A nanobody against a thioredoxin-2-like protein from Diorhabda

A loop tyrosine lies amid the site studied here, with the target's N-terminal region on one side of the binder and its C-terminal strand on the other. The target is a thioredoxin-2-like protein from Diorhabda, possibly a single domain of it, and the binder is a nanobody of 118 residues. All structures and binding outcomes here are computed, and none has been measured.

Target sequence: MKILCDRSINIYLNMLVKITDETHMQQQMTEYEQSDQLLVIEFFATWCAPCRAFAPKLAEIAETVPYVPFLLVDVDDCDEIAATYKVMATPYFIFLKRGQVVDKFAGANLEKFKNIIDEHSIAPETVTAVA

Starting nanobody: QVQLVESGGGLVQAGGSLRLSCVVSGSNRPIRIAGWYRQAPGKQRELVAAINSQDSIKYVDSVKGRFTISKDNAKKTVYLQMNSLKPEDTADYFCNLLLSGRRPLEVWGQGTQVTVSS

Here is the predicted structure of the unmutated complex.
């Protein structure tokens, strides 16, 4: 494993986005309906110990795939969104491509999470622009 | 063809300021992440600052409080204001964009040299 390949150094700032309200959620969903890129949604609660334990692992994964958007929804702040998606336990994950659910599961299953990312994410094309 | 034009580099004395600009043309794709990277001779390219479409910003620790990244979506321009420059800031500075689309596109600029003399 080489340093440059291991760090995704080209794009350092990840796409972790905390959802603030329904309008914000709708904007994100609409933006990614037009993309072949995987969209990841995590429903969490601040009182949820597995959620807190998973958060640093999720952040680490996000840095390796900075081109994959991760939407973070606090079920207490955004209870109507959580109800719309019928969230019954936290953490809960929904994975979408072009607006269609391609996988979902409850619980802090790191291996399953990684496997879904590996299966569905798409690395961007990289070019050097003409000046 | 996506075009990136970086400007604002040059020679400056320690303590001085420079403002780098990266102007994007040749694409209607929205910018999802924009960043500045730098590479000094004999070193790896490193992130300096990045800003995403949600205005979330990250800086490398060595530039916090001295550098400010910003964008102007109307002008399709990304800026890096560099204040209180130090000799260790000497490097080629590269603009990097992650553009939206059916398949996302990462674009690198050609770079602009910044040299800070003591």
């Amino acid at each position: 494993m080489k340093i440059l390949c291991d760090r995704s150094i080209n794009i350092y700032l990840n796409m972790l986005v905390k959802i603030t309200d329904e309008t914000h959620m709708q904007q994100q969903m609409t933006e990614y309906e037009q993309s072949d890129q995987l969209l990841v949604i995590e429903f969490f609660a601040t009182w949820c110990a597995p959620c807190r334990a998973f958060a640093p692992k999720l952040a680490e994964i996000a840095e390796t795939v900075p081109y994959v958007p991760f939407l973070l929804v606090d079920v207490d702040d955004c209870d109507e969104i959580a109800a719309t998606y019928k969230v019954m336990a936290t953490p809960y994950f929904i994975f979408l491509k072009r607006g269609q659910v391609v996988d979902k599961f409850a619980g802090a299953n790191l291996e399953k999470f990684k496997n879904i990312i590996d299966e569905h994410s798409i690395a961007p094309e990289t070019v050097t622009a003409v000046a | 063809q996506v075009q990136l034009v970086e400007s604002g580099g040059g020679l400056v004395q320690a303590g001085g300021s420079l403002r780098l600009s990266c102007v994007v043309s040749g694409s209607n794709r929205p910018i999802r992440i924009a960043g500045w990277y730098r590479q000094a001779p004999g070193k790896q390219r490193e992130l300096v600052a990045a800003i995403n479409s949600q205005d979330s910003i990250k800086y490398v620790d060595s530039v916090k409080g001295r550098f400010t990244i910003s964008k102007d979506n109307a002008k399709k321009t990304v800026y890096l204001q560099m204040n209180s420059l130090k000799p260790e800031d000497t490097a080629d500075y590269f603009c990097n964009l992650l553009l939206s689309g059916r398949r996302p596109l990462e674009v690198w600029g050609q770079g602009t040299q910044v040299t800070v003399s003591s």

Numbering is sequential along each chain and follows no antibody scheme. The tyrosine is target Y67, which the binder meets with L98 in CDR3. The end of CDR3 and the following framework pair, backbone to backbone, with the target strand around E125 and V127, while CDR1 and CDR2 cover target L13, M15 and V17. Each round alters the reference, meaning the best design so far. Changed residues always belong to the binder, and the residues they contact belong to the target.

The first round makes the change R102->K in CDR3. The arginine lies against target D36, forming a salt bridge and a backbone hydrogen bond, close to the like charge of target R98. Predicted binding is essentially unchanged, and the reference stays. Lysine keeps the packing and backbone bond without the salt bridge, suggesting that this charge pair adds little on balance.

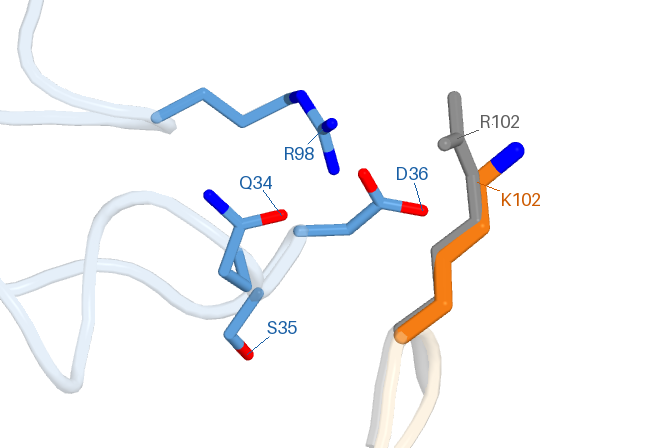
R102->K near target D36 and R98, with the old side chain gray, the new one orange and target residues blue. Only one of the repeated predictions is pictured each time, with dashes for its possible hydrogen bonds; the text follows the consensus of the predictions, so the two can differ.

Round 2 tests R32->Q in CDR1, where arginine forms a salt bridge with target E31 and rests on target Y32. The change is predicted to boost binding and enters the reference. Glutamine hydrogen bonds to Y32, and binder P104 gains contact with target P124. A shorter, neutral side chain may fit this partly hydrophobic spot well enough to outweigh the lost bridge.

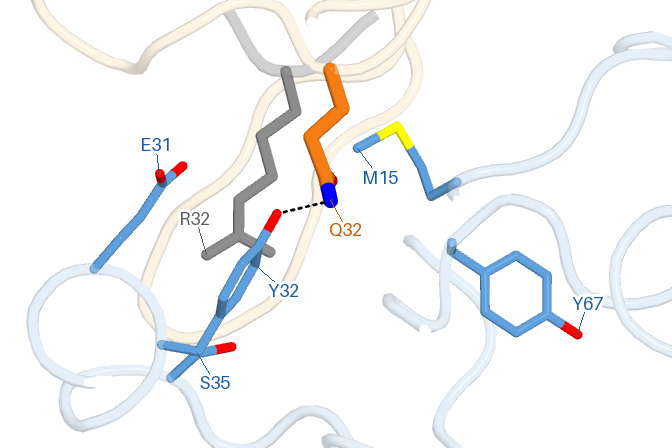
R32->Q with target M15, E31, Y32 and Y67.

Round 3 combines K58->R in CDR2 with L98->F. The lysine hydrogen bonds to the backbone of target Y12, and the leucine sits against target I11, Y67 and P124. The pair comes out behind in the prediction and is dropped. Arginine trades the backbone bond for a salt bridge with E63, while both phenylalanine and binder I33 lose I11. The ring may fit poorly, but either change could be responsible.

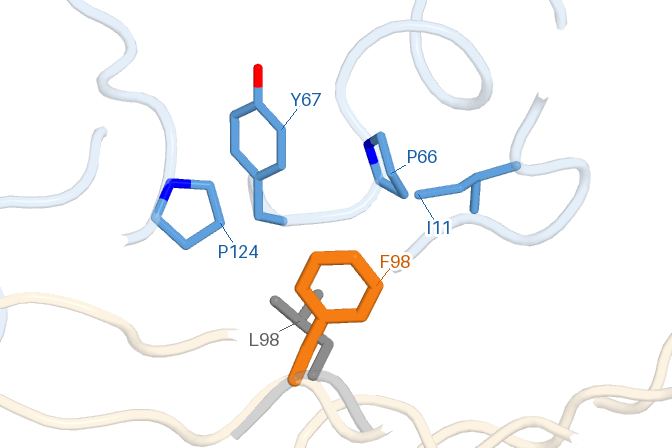
L98->F with target I11, P66, Y67 and P124.

In round 4, N52->H replaces a CDR2 asparagine that touches target L13 and M15 and hydrogen bonds to the backbone of N14. This is predicted to diminish binding. The pose shifts, histidine merely rests on N14, and binder I33 loses L13 and P66. The small amide probably reaches the backbone in a way the bulkier ring cannot.

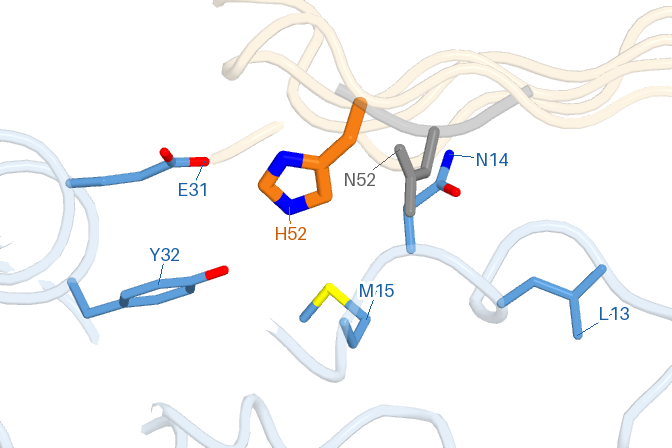
N52->H with target L13, N14 and M15.

Round 5 tries Q32->I, replacing the glutamine that hydrogen bonds to target Y32. The variant falls behind in the prediction. Isoleucine only grazes M15, and neighboring binder I33 loses L13 and M15. Branching close to the backbone may sit awkwardly in this loop.

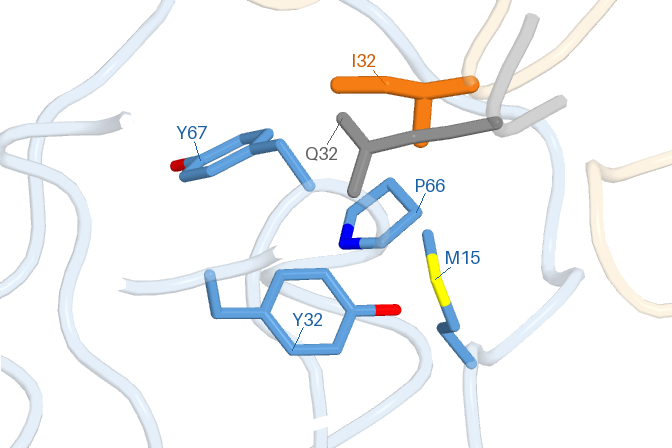
Q32->I with target M15, Y32, P66 and Y67.

Round 6 brings Q54->F and K58->F into CDR2, where the glutamine touches target V17 and the lysine bonds to the Y12 backbone. Together they are predicted to diminish binding greatly. In a shifted pose, F54 lies against Q27, Q28 and E31, F58 lies against L13, and binder Y37 loses N10. The rings seem to find new surfaces at the expense of the earlier fit, though their separate effects are unknown.

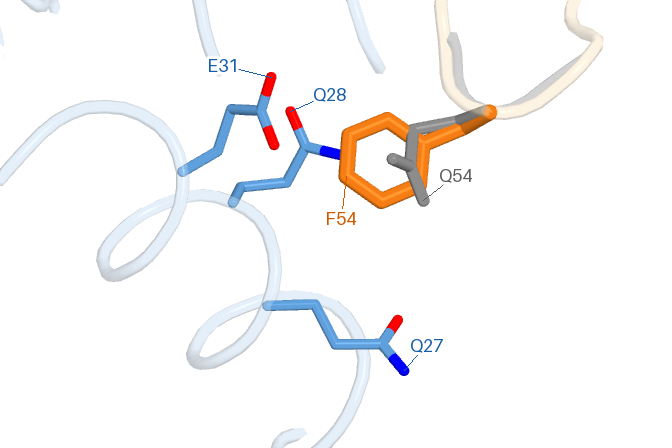
Q54->F with target Q27, Q28 and E31, the old binder laid onto the new pose.

The change in round 7 is V107->T, at a CDR3 valine nestled against target V127 and A129. It comes out far behind, and the prediction cannot place the binder with confidence. Threonine has nearly the shape of valine but exchanges a methyl for a hydroxyl, so this position probably needs to be nonpolar.

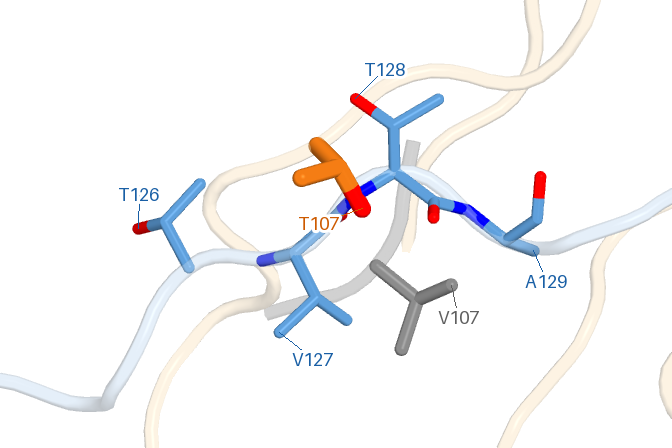
V107->T with target V127 and A129, the variant laid onto the earlier design's pose.

Round 8 introduces I51->R in CDR2, at a residue that only brushes target L13. Arginine is predicted to diminish binding. It makes the same marginal contact, while binder N52 loses M15. The contacts explain little here, although this isoleucine commonly supports the nanobody's own fold.

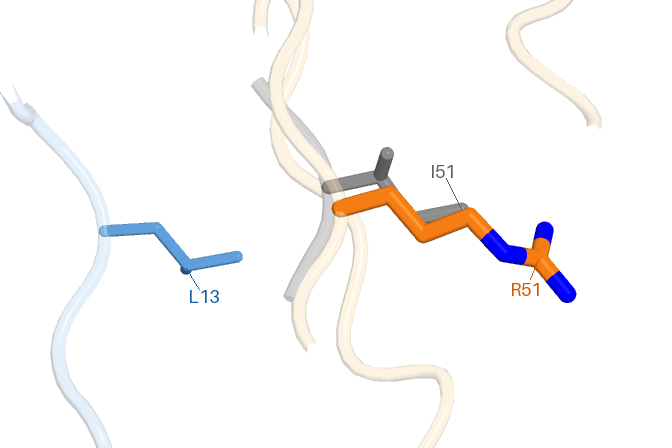
I51->R beside target L13.

Round 9 makes L98->A, shortening the side chain that spans target I11, Y67 and P124. The prediction puts this variant far behind. Alanine holds no lasting contact, and binder I33 also loses I11 and L13. Leucine appears to fill a hydrophobic space on which the neighboring contacts depend.

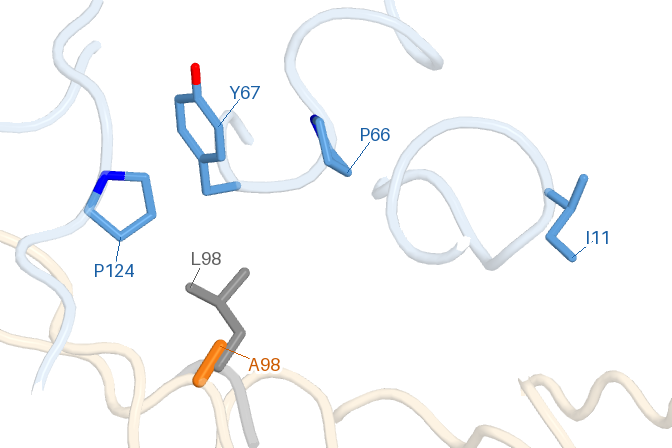
L98->A with target I11, P66, Y67 and P124.

Round 10 pairs S100->G with R103->S in CDR3. The serine grazes target E31, and the arginine lies on I122 and hydrogen bonds to the A123 backbone. The pair comes out ahead in the prediction, and both changes are carried forward. G100 just reaches target Q37, S103 has no consistent partner, and binder Q32 moves its hydrogen bond from target Y32 to Q37. The loop may settle more comfortably, but the contacts give no clear explanation and neither change can be credited alone.

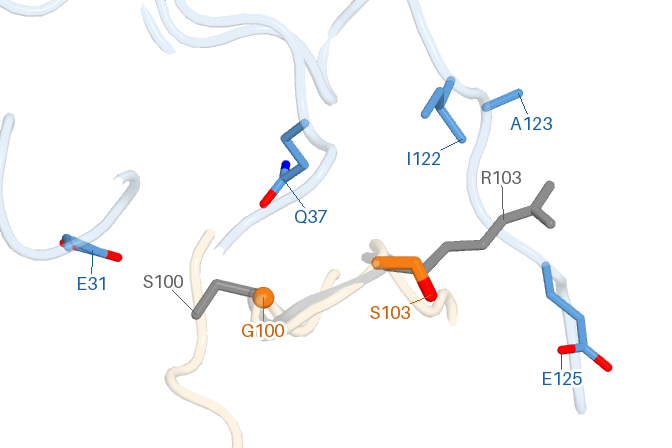
R103->S and S100->G with target E31, Q37, I122 and A123.

Round 11 tests E106->P in CDR3. The glutamate touches target I11, P124 and T126, hydrogen bonds to T126, and pairs its backbone with E125 and V127. A large drop in binding is predicted. Proline keeps the V127 bond but loses the hydrogen bonds to E125 and T126 and the contact with I11, and binder P104 also loses its bond to E125. Having no backbone NH, proline probably interrupts the strand pairing.

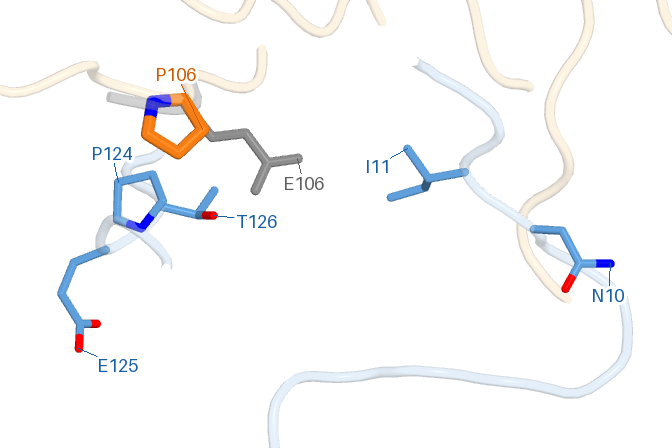
E106->P with target I11, P124, E125 and T126.

In round 12, Q32->A trims a glutamine that now rests on target M15 and hydrogen bonds to Q37. Alanine comes out behind in the prediction. It still touches M15, but the hydrogen bond is gone and binder P104 also loses Q37. A methyl group seems too short for this space.

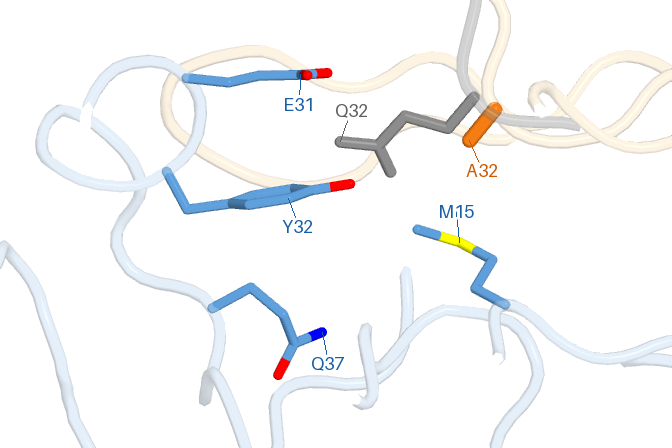
Q32->A with target M15, Y32 and Q37.

Round 13 joins S56->V, at a CDR2 serine on the fringe of target L13, with L98->E, at the leucine against I11, Y67 and P124. These are predicted to diminish binding sharply, and no reliable pose emerges. Burying a charge among hydrophobic residues is the likelier cause, given the sensitivity of position 98 in round 9, although the valine is not tested separately.

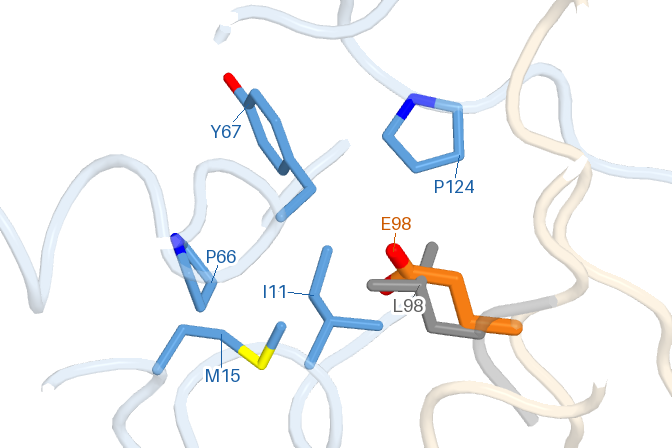
L98->E with target I11, Y67 and P124.

Round 14 makes P104->L in CDR3, where proline touches target Q37 and P124 and forms a backbone bond with E125. Leucine is predicted to diminish binding. It retains these contacts and adds Y67, so the contacts do not account for the result. Proline's rigidity may help shape the loop as it enters the strand.

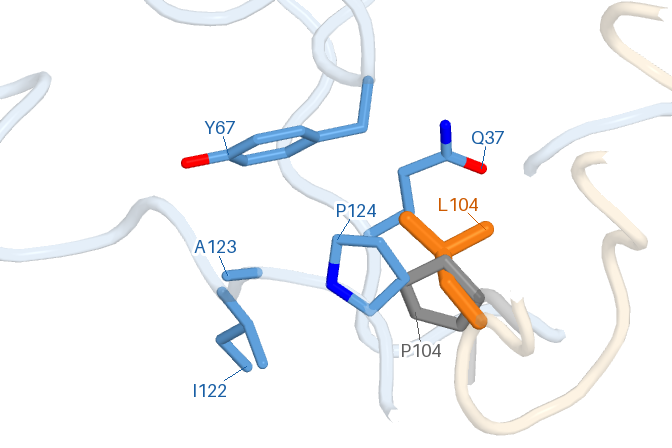
P104->L with target Q37, Y67 and P124.

Round 15 tries Q54->H, at a glutamine that touches target V17 and hydrogen bonds to H24. This is predicted to boost binding and becomes part of the reference. Histidine covers M15 as well as V17, and binder N52 regains M15, although the H24 bond and the backbone bond from binder P104 to E125 disappear. A compact, polar ring may suit this hydrophobic edge; the phenylalanine of round 6, accompanied by another change, offers no clean comparison.

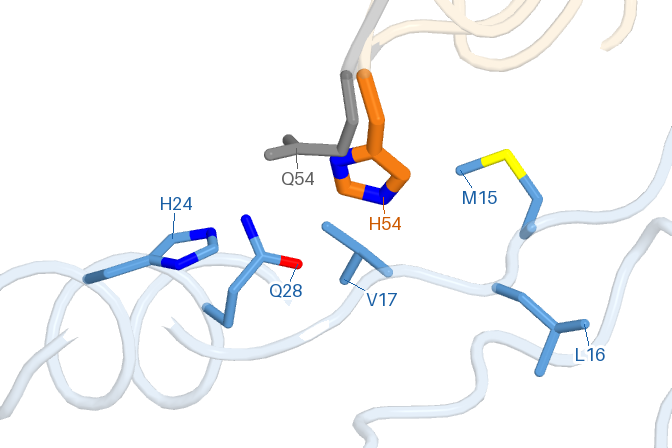
Q54->H with target M15, V17 and H24.

Round 16 exchanges the glutamine lying on target M15 and bonded to Q37 through Q32->M. The two designs come out level in the prediction, so glutamine stays. Methionine lies against M15 and Y67, perhaps making up in packing for the lost hydrogen bond. Across the variants at this position, a neutral, flexible side chain of about glutamine's length appears to fit best.

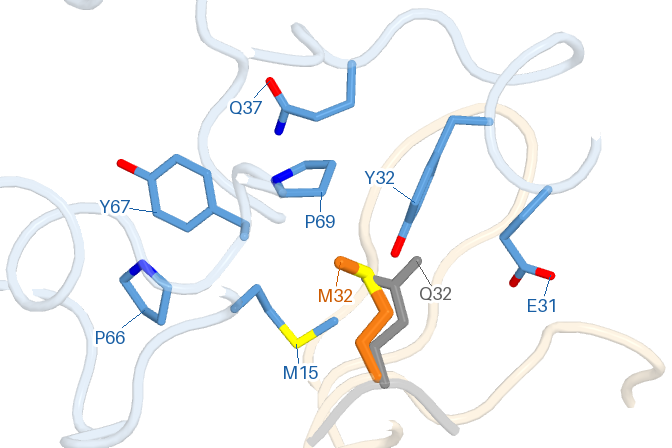
Q32->M with target M15, Q37 and Y67.

Round 17 combines G100->P with R102->K. The glycine brushes target Q37, while the arginine bonds through its backbone to D36 and lies against target R98. The variant comes out far behind in the prediction, with no dependable placement on the target. Since lysine was tolerated in an earlier reference, suspicion falls on proline restricting the loop, though that change is not isolated.

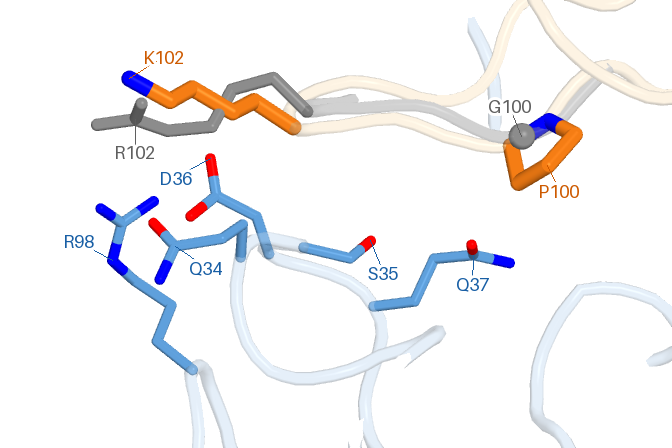
G100->P and R102->K with target D36, Q37 and R98, the variant laid onto the earlier design's pose.

Round 18 tests L105->M, at a CDR3 leucine resting on target E125 and V127. Predicted binding holds steady, and leucine is retained. Methionine touches only V127, which suggests that this hydrophobic contact tolerates some variation in shape.

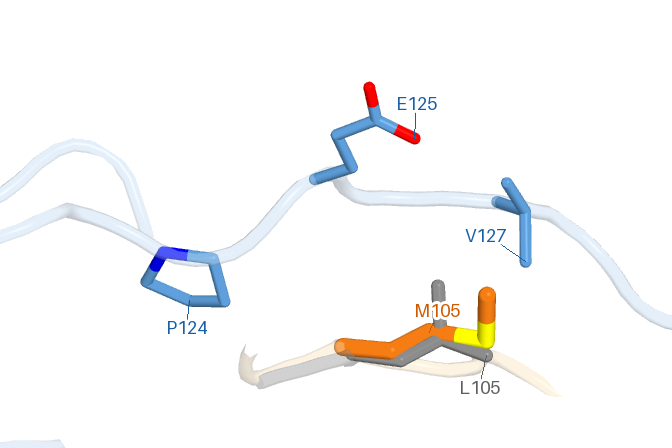
L105->M with target P124, E125 and V127.

The best design overall is the reference from round 15, carrying R32->Q, Q54->H, S100->G and R103->S. It comes out far ahead of the starting nanobody in the prediction, and its interface is modelled with confidence.

Final nanobody: QVQLVESGGGLVQAGGSLRLSCVVSGSNRPIQIAGWYRQAPGKQRELVAAINSHDSIKYVDSVKGRFTISKDNAKKTVYLQMNSLKPEDTADYFCNLLLGGRSPLEVWGQGTQVTVSS

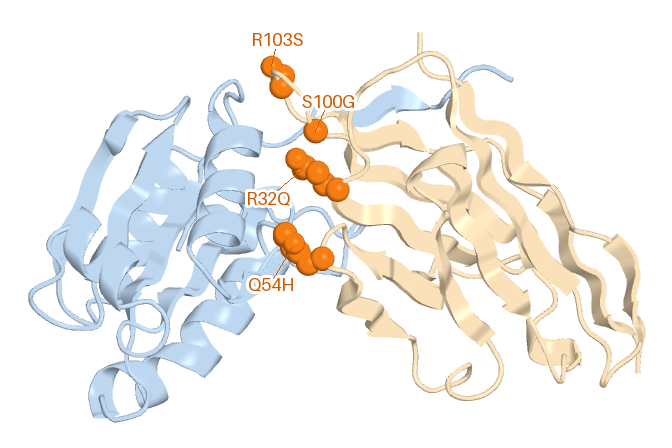
The final complex, with the target pale blue, the binder pale orange and the side chains that differ from the start as orange spheres.

For this target, the predictions favor a binder that pairs with the C-terminal strand and keeps hydrophobic side chains around it. Binder L98 fills the space between target I11, Y67 and P124, V107 covers V127 and A129, and E106 and W108 supply backbone hydrogen bonds. Proline is preferred to leucine at binder position 104, while 105 accepts leucine or methionine. Around target L13, M15 and V17, the favored arrangement keeps binder I33 in contact, with glutamine or methionine at 32, asparagine at 52 and histidine at 54. Glycine at 100 and serine at 103 are favored as a pair, and the salt bridges to target E31 and D36 appear dispensable. The predictions argue against shrinking binder position 98, adding polarity at 107, placing proline at 106, putting alanine or isoleucine at 32, and introducing arginine at 51 or histidine at 52. Less certainly, because these came with other changes, they also discourage a charge or a ring at 98, proline at 100, replacing K58, and phenylalanine at 54.